A phenylalanine set among arginines and lysines marks this site on the bacterial ribonuclease P protein component, the target of a 74-residue helical minibinder. All structures and binding effects described here were computed, and none was measured.

Target sequence: MLPTRHRMRTSAQFSDTVRSGARSGRRNVVVSVRSTTEQASRVGFIVSKAVGNAVVRNKVKRRLRELAAVTVREHPAGLDVVVRALPAAAAAGWDELGRDYRDALHAALRKAR

Starting binder: DIEREIAREAIEDLDELIKEQGGNVSEEEIEDIVREALFEKFEESGDFAEYFTDEMFNRFVRILNDYLEERRRQ

Predicted complex (target, then binder):
């Protein structure tokens, strides 16, 4: 579960992260990361409509929120992160989605440095 | 009209969740629906400034909350 203080809330935060952040993609996800000052890290989620209907997209989002909870425990401050699910995520198993998320996040963090 | 299209698509998503969850739809889920509908218009046009704003987000969240309230009264 992703705590409320770590949830990305505004359009400006999403836009700045997607447009200006360092980006890395895998089969199931694209991750964009921007370094911030010492504010609480925030994670936002976009699940493409090509993934499926609203119920399917909601399921994928819940999985990504569980993965992001680990990220904010490891990086409680200084990051804005946007996670975009790609169509393959609908059929991805938990381990596959988790590996793609972590690999994309790690690569994006390296680019953001 | 693009604004009517956004509202229609967002309401369709909300209806799908209402059916699946028995009307138990959270504020977070409404916000997610709206964010995804607005982001899709960015992907189609490439112009965040026109549609991907807090003003538009708040407007559509109000529309969806009003719709959910109406459905609950029925």
């Amino acid at each position: 579960m992703l705590p409320t203080r770590h949830r990305m809330r505004t359009s400006a935060q999403f836009s700045d992260t997607v447009r200006s952040g360092a980006r890395s993609g895998r089969r199931n996800v694209v991750v964009s990361v921007r370094s911030t000052t010492e504010q609480a890290s925030r994670v936002g989620f976009i699940v493409s409509k090509a993934v499926g209907n609203a119920v399917v997209r909601n399921k994928v989002k819940r999985r990504l929120r569980e993965l992001a909870a680990v990220t904010v425990r490891e990086h409680p401050a200084g990051l804005d992160v946007v996670v975009r699910a790609l169509p393959a995520a609908a059929a991805a198993g938990w381990d596959e989605l988790g590996r793609d998320y972590r690999d994309a996040l790690h690569a994006a963090l390296r680019k953001a440095r | 009209d693009i604004e009517r299209e956004i509202a229609r698509e967002a309401i369709e998503d909300l209806d799908e969740l209402i059916k699946e969850q028995g009307g138990n739809v959270s504020e977070e889920e409404i916000e997610d629906i709206v964010r995804e509908a607005l982001f899709e218009k960015f992907e189609e046009s490439g112009d965040f400034a026109e549609y991907f704003t807090d003003e538009m987000f708040n407007r559509f969240v109000r529309i969806l909350n009003d719709y959910l309230e109406e459905r609950r009264r029925q």

Each mutant was compared with the reference, meaning the best design so far, initially the starting binder. Swaps always refer to the binder.

## Mutant 1: R35E

Binder Arg35, on helix 2, hydrogen-bonded to the target's Ser11 and Arg9 backbone and lay against Phe14. With R35E, predicted affinity fell. The glutamate paired with target Lys61 instead, which apparently did not repay the arginine's lost contacts, even on so basic a surface.

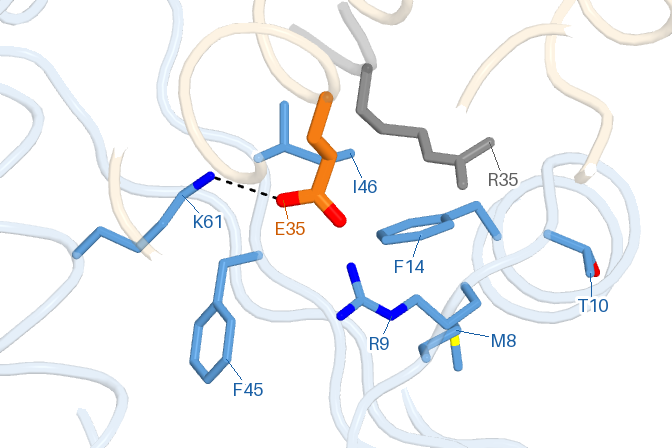
R35E near target Arg9, Phe14 and Lys61, with the old side chain gray, the new one orange and target residues blue. Dashes in these pictures mark polar contacts in a single prediction; some don't hold up in repeat predictions, and the text doesn't count them.

## Mutant 2: E28Q+D32Q+E36W

These helix 2 acids formed salt bridges with the target: Glu28 to Arg7 and Arg65, Asp32 to Lys61 and Arg65, and Glu36 to Arg57 and Lys61. Predicted affinity fell sharply, and the binder could not be placed reliably. Lost charge and the tryptophan's bulk were both plausible causes.

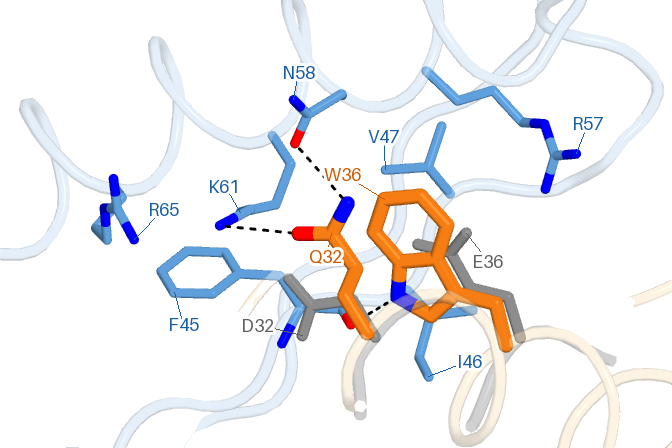
E36W and D32Q with target Val47, Arg57, Lys61 and Arg65.

## Mutant 3: L17F

Leu17, on binder helix 1, rested against target Ala54 and Val55. Phenylalanine there lowered predicted affinity. The ring kept Ala54 but traded Val55 for Asn58, which lost its hydrogen bond to binder Glu29. The larger side chain may have disturbed its polar neighbors.

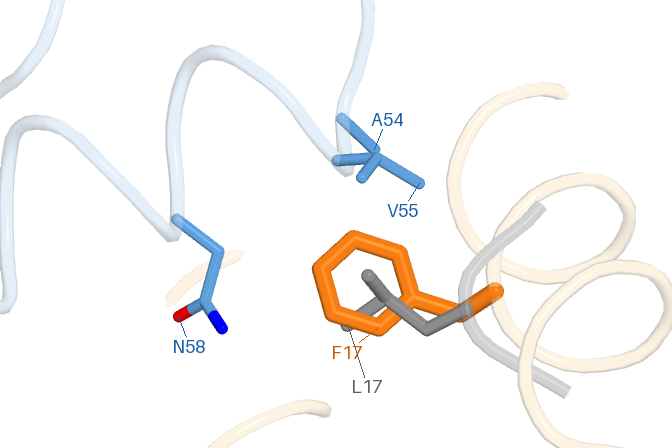
L17F beside target Ala54, Val55 and Asn58.

## Mutant 4: E36D

Besides its salt bridges, binder Glu36 touched target Ile46 and Val47 and hydrogen-bonded to the Val47 backbone. Predicted affinity rose with E36D, which became the reference. Aspartate kept Val47 and Lys61 while releasing Ile46 and Arg57. Binder Leu17 and Glu29 now nestled against target Asn58, and binder Glu9 against Lys49, so the shorter acid perhaps let the helices sit closer to the target.

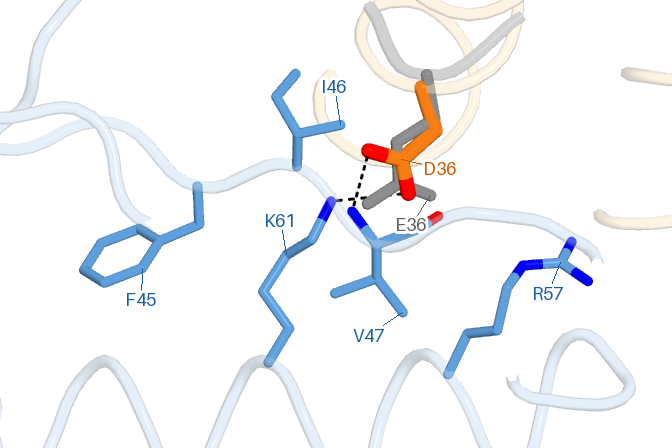
E36D among target Ile46, Val47, Arg57 and Lys61.

## Mutant 5: D13L+R35T+F52Q

Binder Asp13 paired with target Lys49 and Arg57, Arg35 held target Arg9, Ser11 and Phe14, and the binder loop's Phe52 covered Ser11, Phe14 and Ser15. A large fall in predicted affinity followed, with no dependable model of the complex. Removing charged and aromatic contacts together probably weakened too much of the interface.

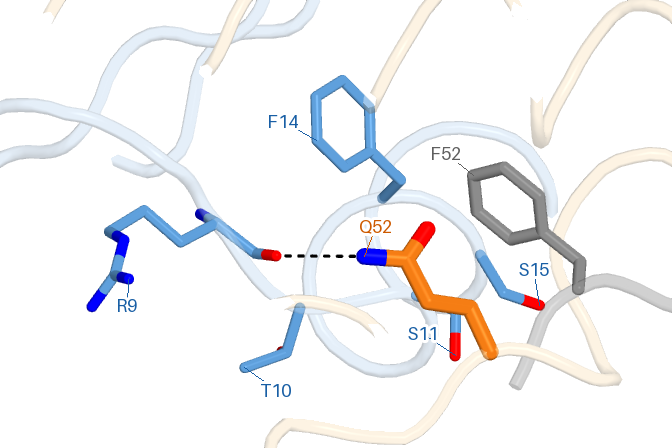
F52Q with target Ser11, Phe14 and Ser15.

## Mutant 6: F52Y

This swap added a hydroxyl to the binder ring lying on target Ser11, Phe14 and Ser15. Predicted affinity fell. Tyrosine kept the same partners, and only the contact of binder Glu9 with target Lys49 disappeared, so the contacts offered no clear explanation.

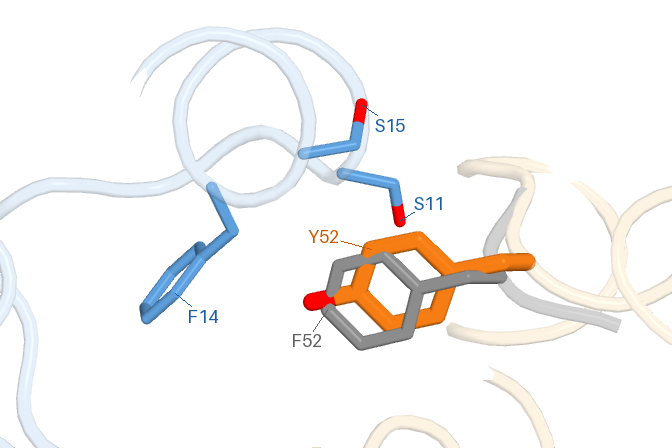
F52Y against target Ser11, Phe14 and Ser15.

## Mutant 7: D13E

On helix 1, binder Asp13 bridged target Lys49 and Arg57 and touched Ala54. Lengthening it to glutamate brought predicted affinity down. Arg57 and Ala54 stayed engaged but the Lys49 bridge went, suggesting that the acid's reach mattered as well as its charge.

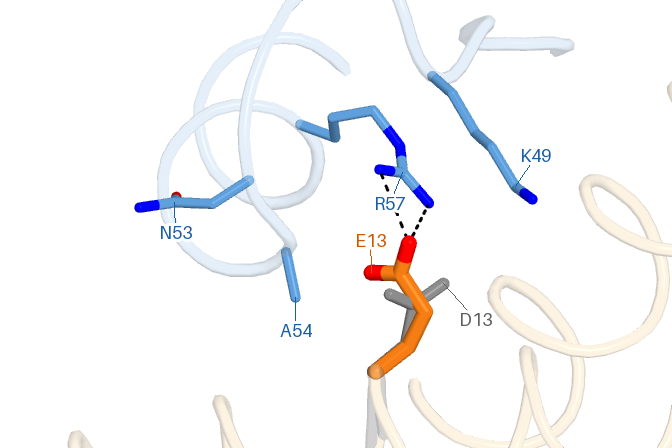
D13E near target Lys49, Ala54 and Arg57.

## Mutant 8: E9D+F52V+D54S

Binder Glu9 touched target Lys49, Phe52 covered the target's Phe14 patch, and Asp54, on helix 3, met target Thr10 and hydrogen-bonded to Ser11. Predicted affinity dropped steeply. Asp9 gained a salt bridge to Lys49, but Val52 only grazed Ser11 and Ser54 made no lasting contact. The losses around Ser11 likely outweighed the gain, though no swap was isolated.

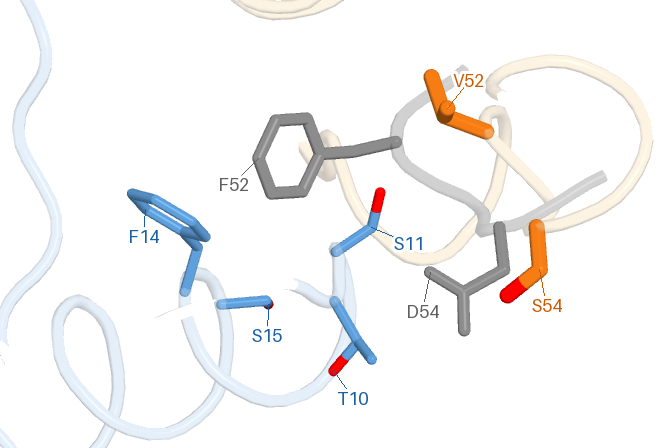
F52V and D54S with target Thr10, Ser11, Phe14 and Ser15.

## Mutant 9: A49D

Ala49, in the binder loop, had no stable contact with the target. A49D left predicted affinity about level and was not kept. The aspartate formed a salt bridge with target Arg19, but such pairs can gain little when water competes for both charges, as may have happened here.

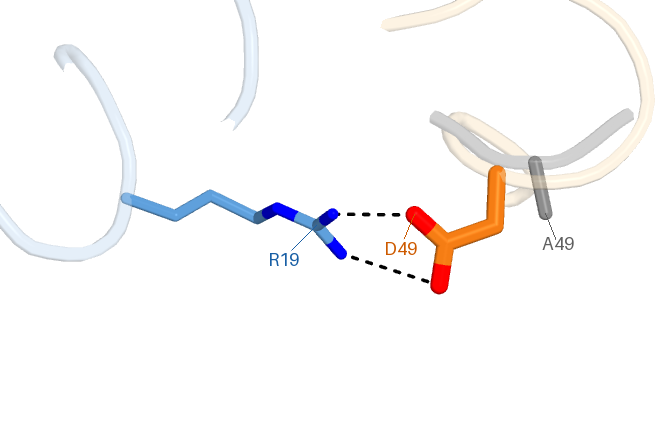
A49D beside target Arg19.

## Mutant 10: T53S

The binder loop's Thr53 hydrogen-bonded through its backbone to target Ser11. With serine, predicted affinity fell a long way. That bond survived, and only the contact between binder Glu9 and target Lys49 was lost. The contacts did not account for so large an effect.

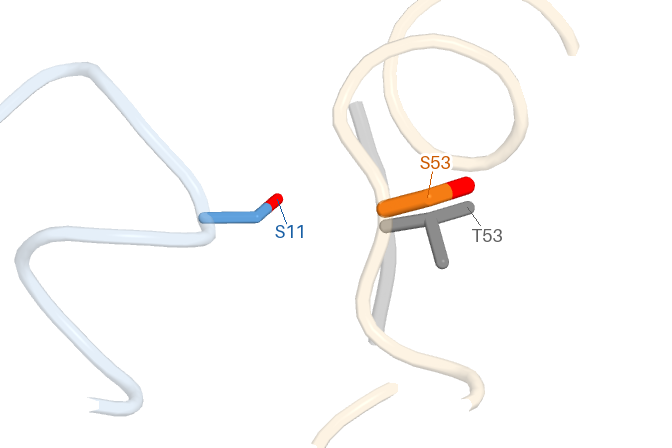
T53S next to target Ser11.

## Mutant 11: E28D+D36L+T53N

Binder Glu28 bridged target Arg7 and Arg65, Asp36 engaged target Lys61 and the Val47 backbone, and Thr53 bonded to target Ser11. The combination cut predicted affinity heavily. Asp28 scarcely reached its arginines, and Leu36 lay against Val47, Lys49 and Arg57 without polar bonds, while Asn53 kept the backbone bond. Weakened charge pairing along helix 2 was a likely cause.

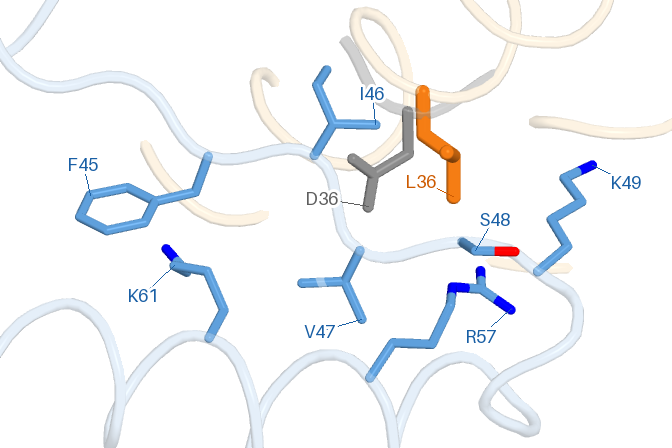
D36L among target Val47, Lys49, Arg57 and Lys61.

## Mutant 12: E28N+E31P+F48H

Binder Glu28 paired with target Arg7 and Arg65, Glu31 paired with target Arg9, and the loop's Phe48 leaned on target Arg19. Predicted affinity fell far below the reference. Asn28 managed only a hydrogen bond to Arg7, and neither Pro31 nor His48 held the target. The missing salt bridges probably contributed, and proline may also have distorted helix 2.

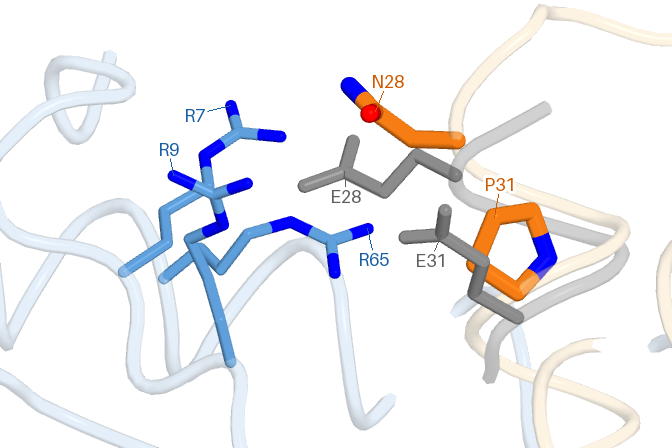
E28N and E31P with target Arg7, Arg9 and Arg65.

## Mutant 13: E31I+F48L+D54Y

These swaps replaced the binder residues contacting target Arg9 (Glu31), Arg19 (Phe48), and Thr10 and Ser11 (Asp54). The fall in predicted affinity was large. Leu48 shifted onto target Phe14 and Ser15, Ile31 merely brushed Arg9, and Tyr54 found no stable partner. Binder Arg35 also lost its bond to Ser11, so erosion of that polar network may have been part of the cost.

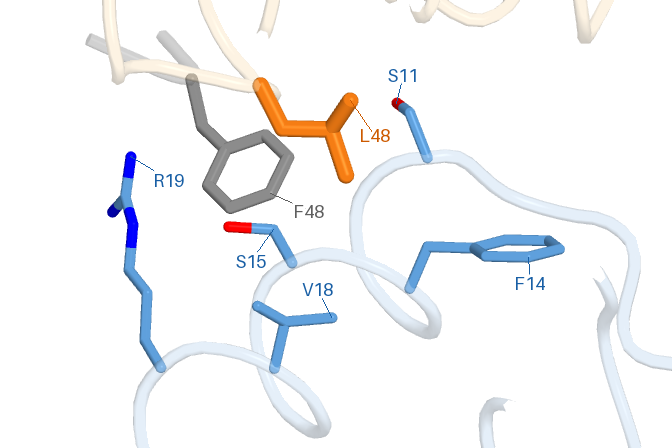
F48L near target Phe14, Ser15 and Arg19.

## Mutant 14: E20D+A37R+R59K

Binder Glu20, on helix 1, touched target Val55, while Ala37 on helix 2 and Arg59 on helix 3 had no persistent target contact. Predicted affinity rose, and this mutant became the reference. Asp20 still touched Val55, Lys59 made no contact, and Arg37 sat near the like charge of target Arg57. Binder Asp13 even lost its bridge to target Lys49. The contacts left the gain unexplained, and no single swap could be credited.

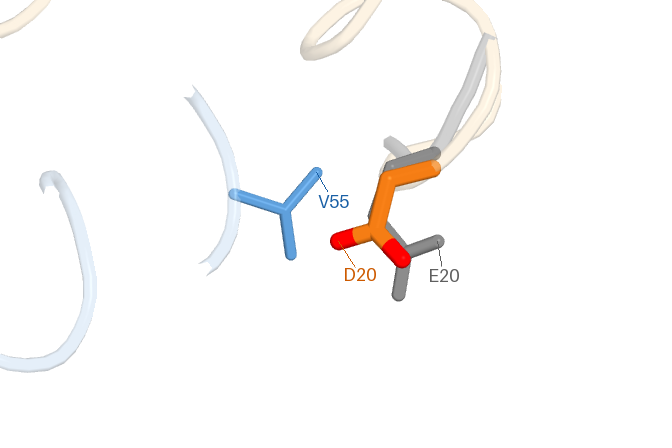
E20D beside target Val55.

## Mutant 15: E40D+A49D+T53N

Binder Glu40, on helix 2, formed a salt bridge with target Lys49, Ala49 had no steady partner, and the Thr53 backbone bonded to target Ser11. Predicted affinity hardly moved, and the reference stood. Asp40 touched target Ser48 and Lys49 and bonded to the Lys49 backbone, possibly offsetting the lost bridge. Asp49 held nothing, and Asn53 only skimmed Ser11.

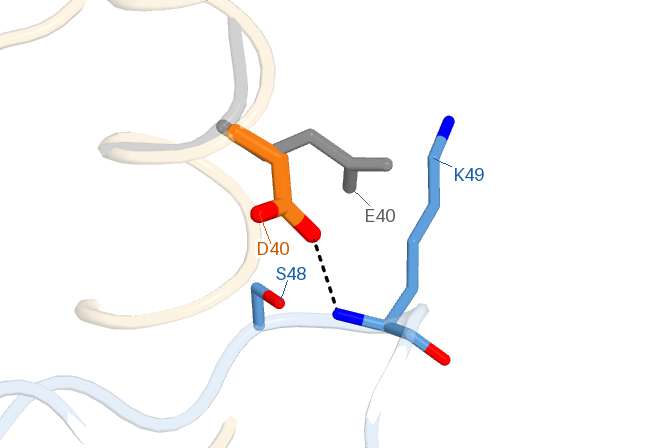
E40D with target Ser48 and Lys49.

## Mutant 16: T53N

Here only binder Thr53, whose backbone bonded to target Ser11, was replaced. Predicted affinity was essentially unchanged, and the swap was not kept. Asn53 made faint contact with Ser11, while binder Glu28 and Glu31 gained contacts with target Arg7, which may have compensated.

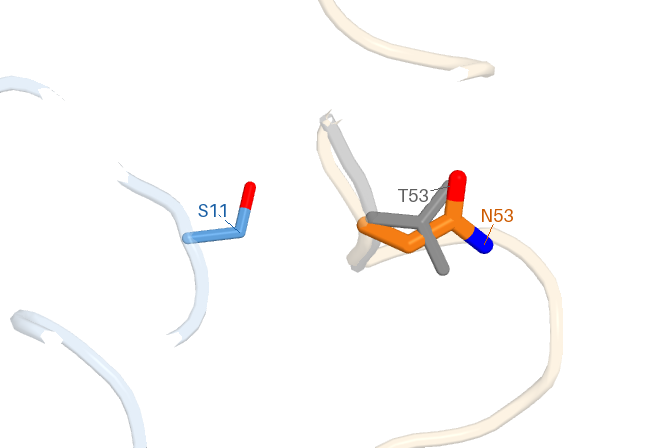
T53N next to target Ser11.

## The best design

Mutant 14, carrying E20D+E36D+A37R+R59K relative to the start, was the best overall. Its predicted affinity was far above that of the starting binder, and its interface was modelled with confidence.

Final binder: DIEREIAREAIEDLDELIKDQGGNVSEEEIEDIVRDRLFEKFEESGDFAEYFTDEMFNKFVRILNDYLEERRRQ

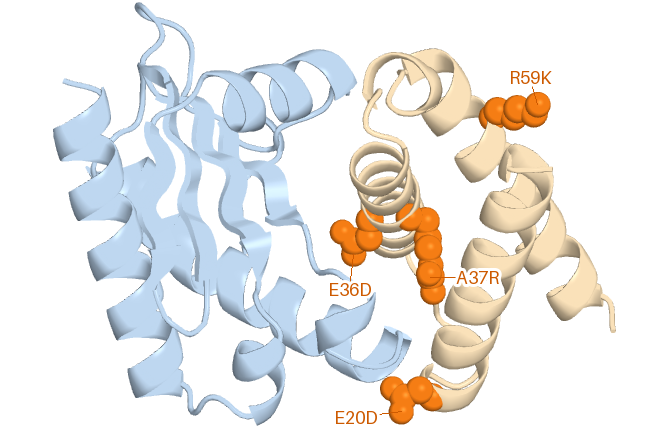
The final complex, with the target pale blue, the binder pale orange and the side chains changed from the start as orange spheres.

## What this target wants

The predictions favored an acidic helix 2 facing the target's basic residues: binder Glu28 at Arg7 and Arg65, Glu31 at Arg9, and Asp32 at Lys61 and Arg65, although these were changed only in combinations. Single swaps favored aspartate over glutamate at binder position 36, by the target's Val47 backbone and Lys61, and at position 13, by Arg57.

Around target Ser11 and Phe14, the predictions preferred arginine at binder position 35 and phenylalanine at 52, with less direct support for Asp54. Leucine was favored over phenylalanine at 17, against target Ala54 and Val55. Position 53 accepted threonine or asparagine, whereas serine fared badly for unclear reasons. Binder Phe39 covered target Val18 and Ile46 but was never varied.

The predictions argued against stripping several interface charges at once, enlarging the side chains at 17 or 52, and assuming that another acid must help on a basic surface.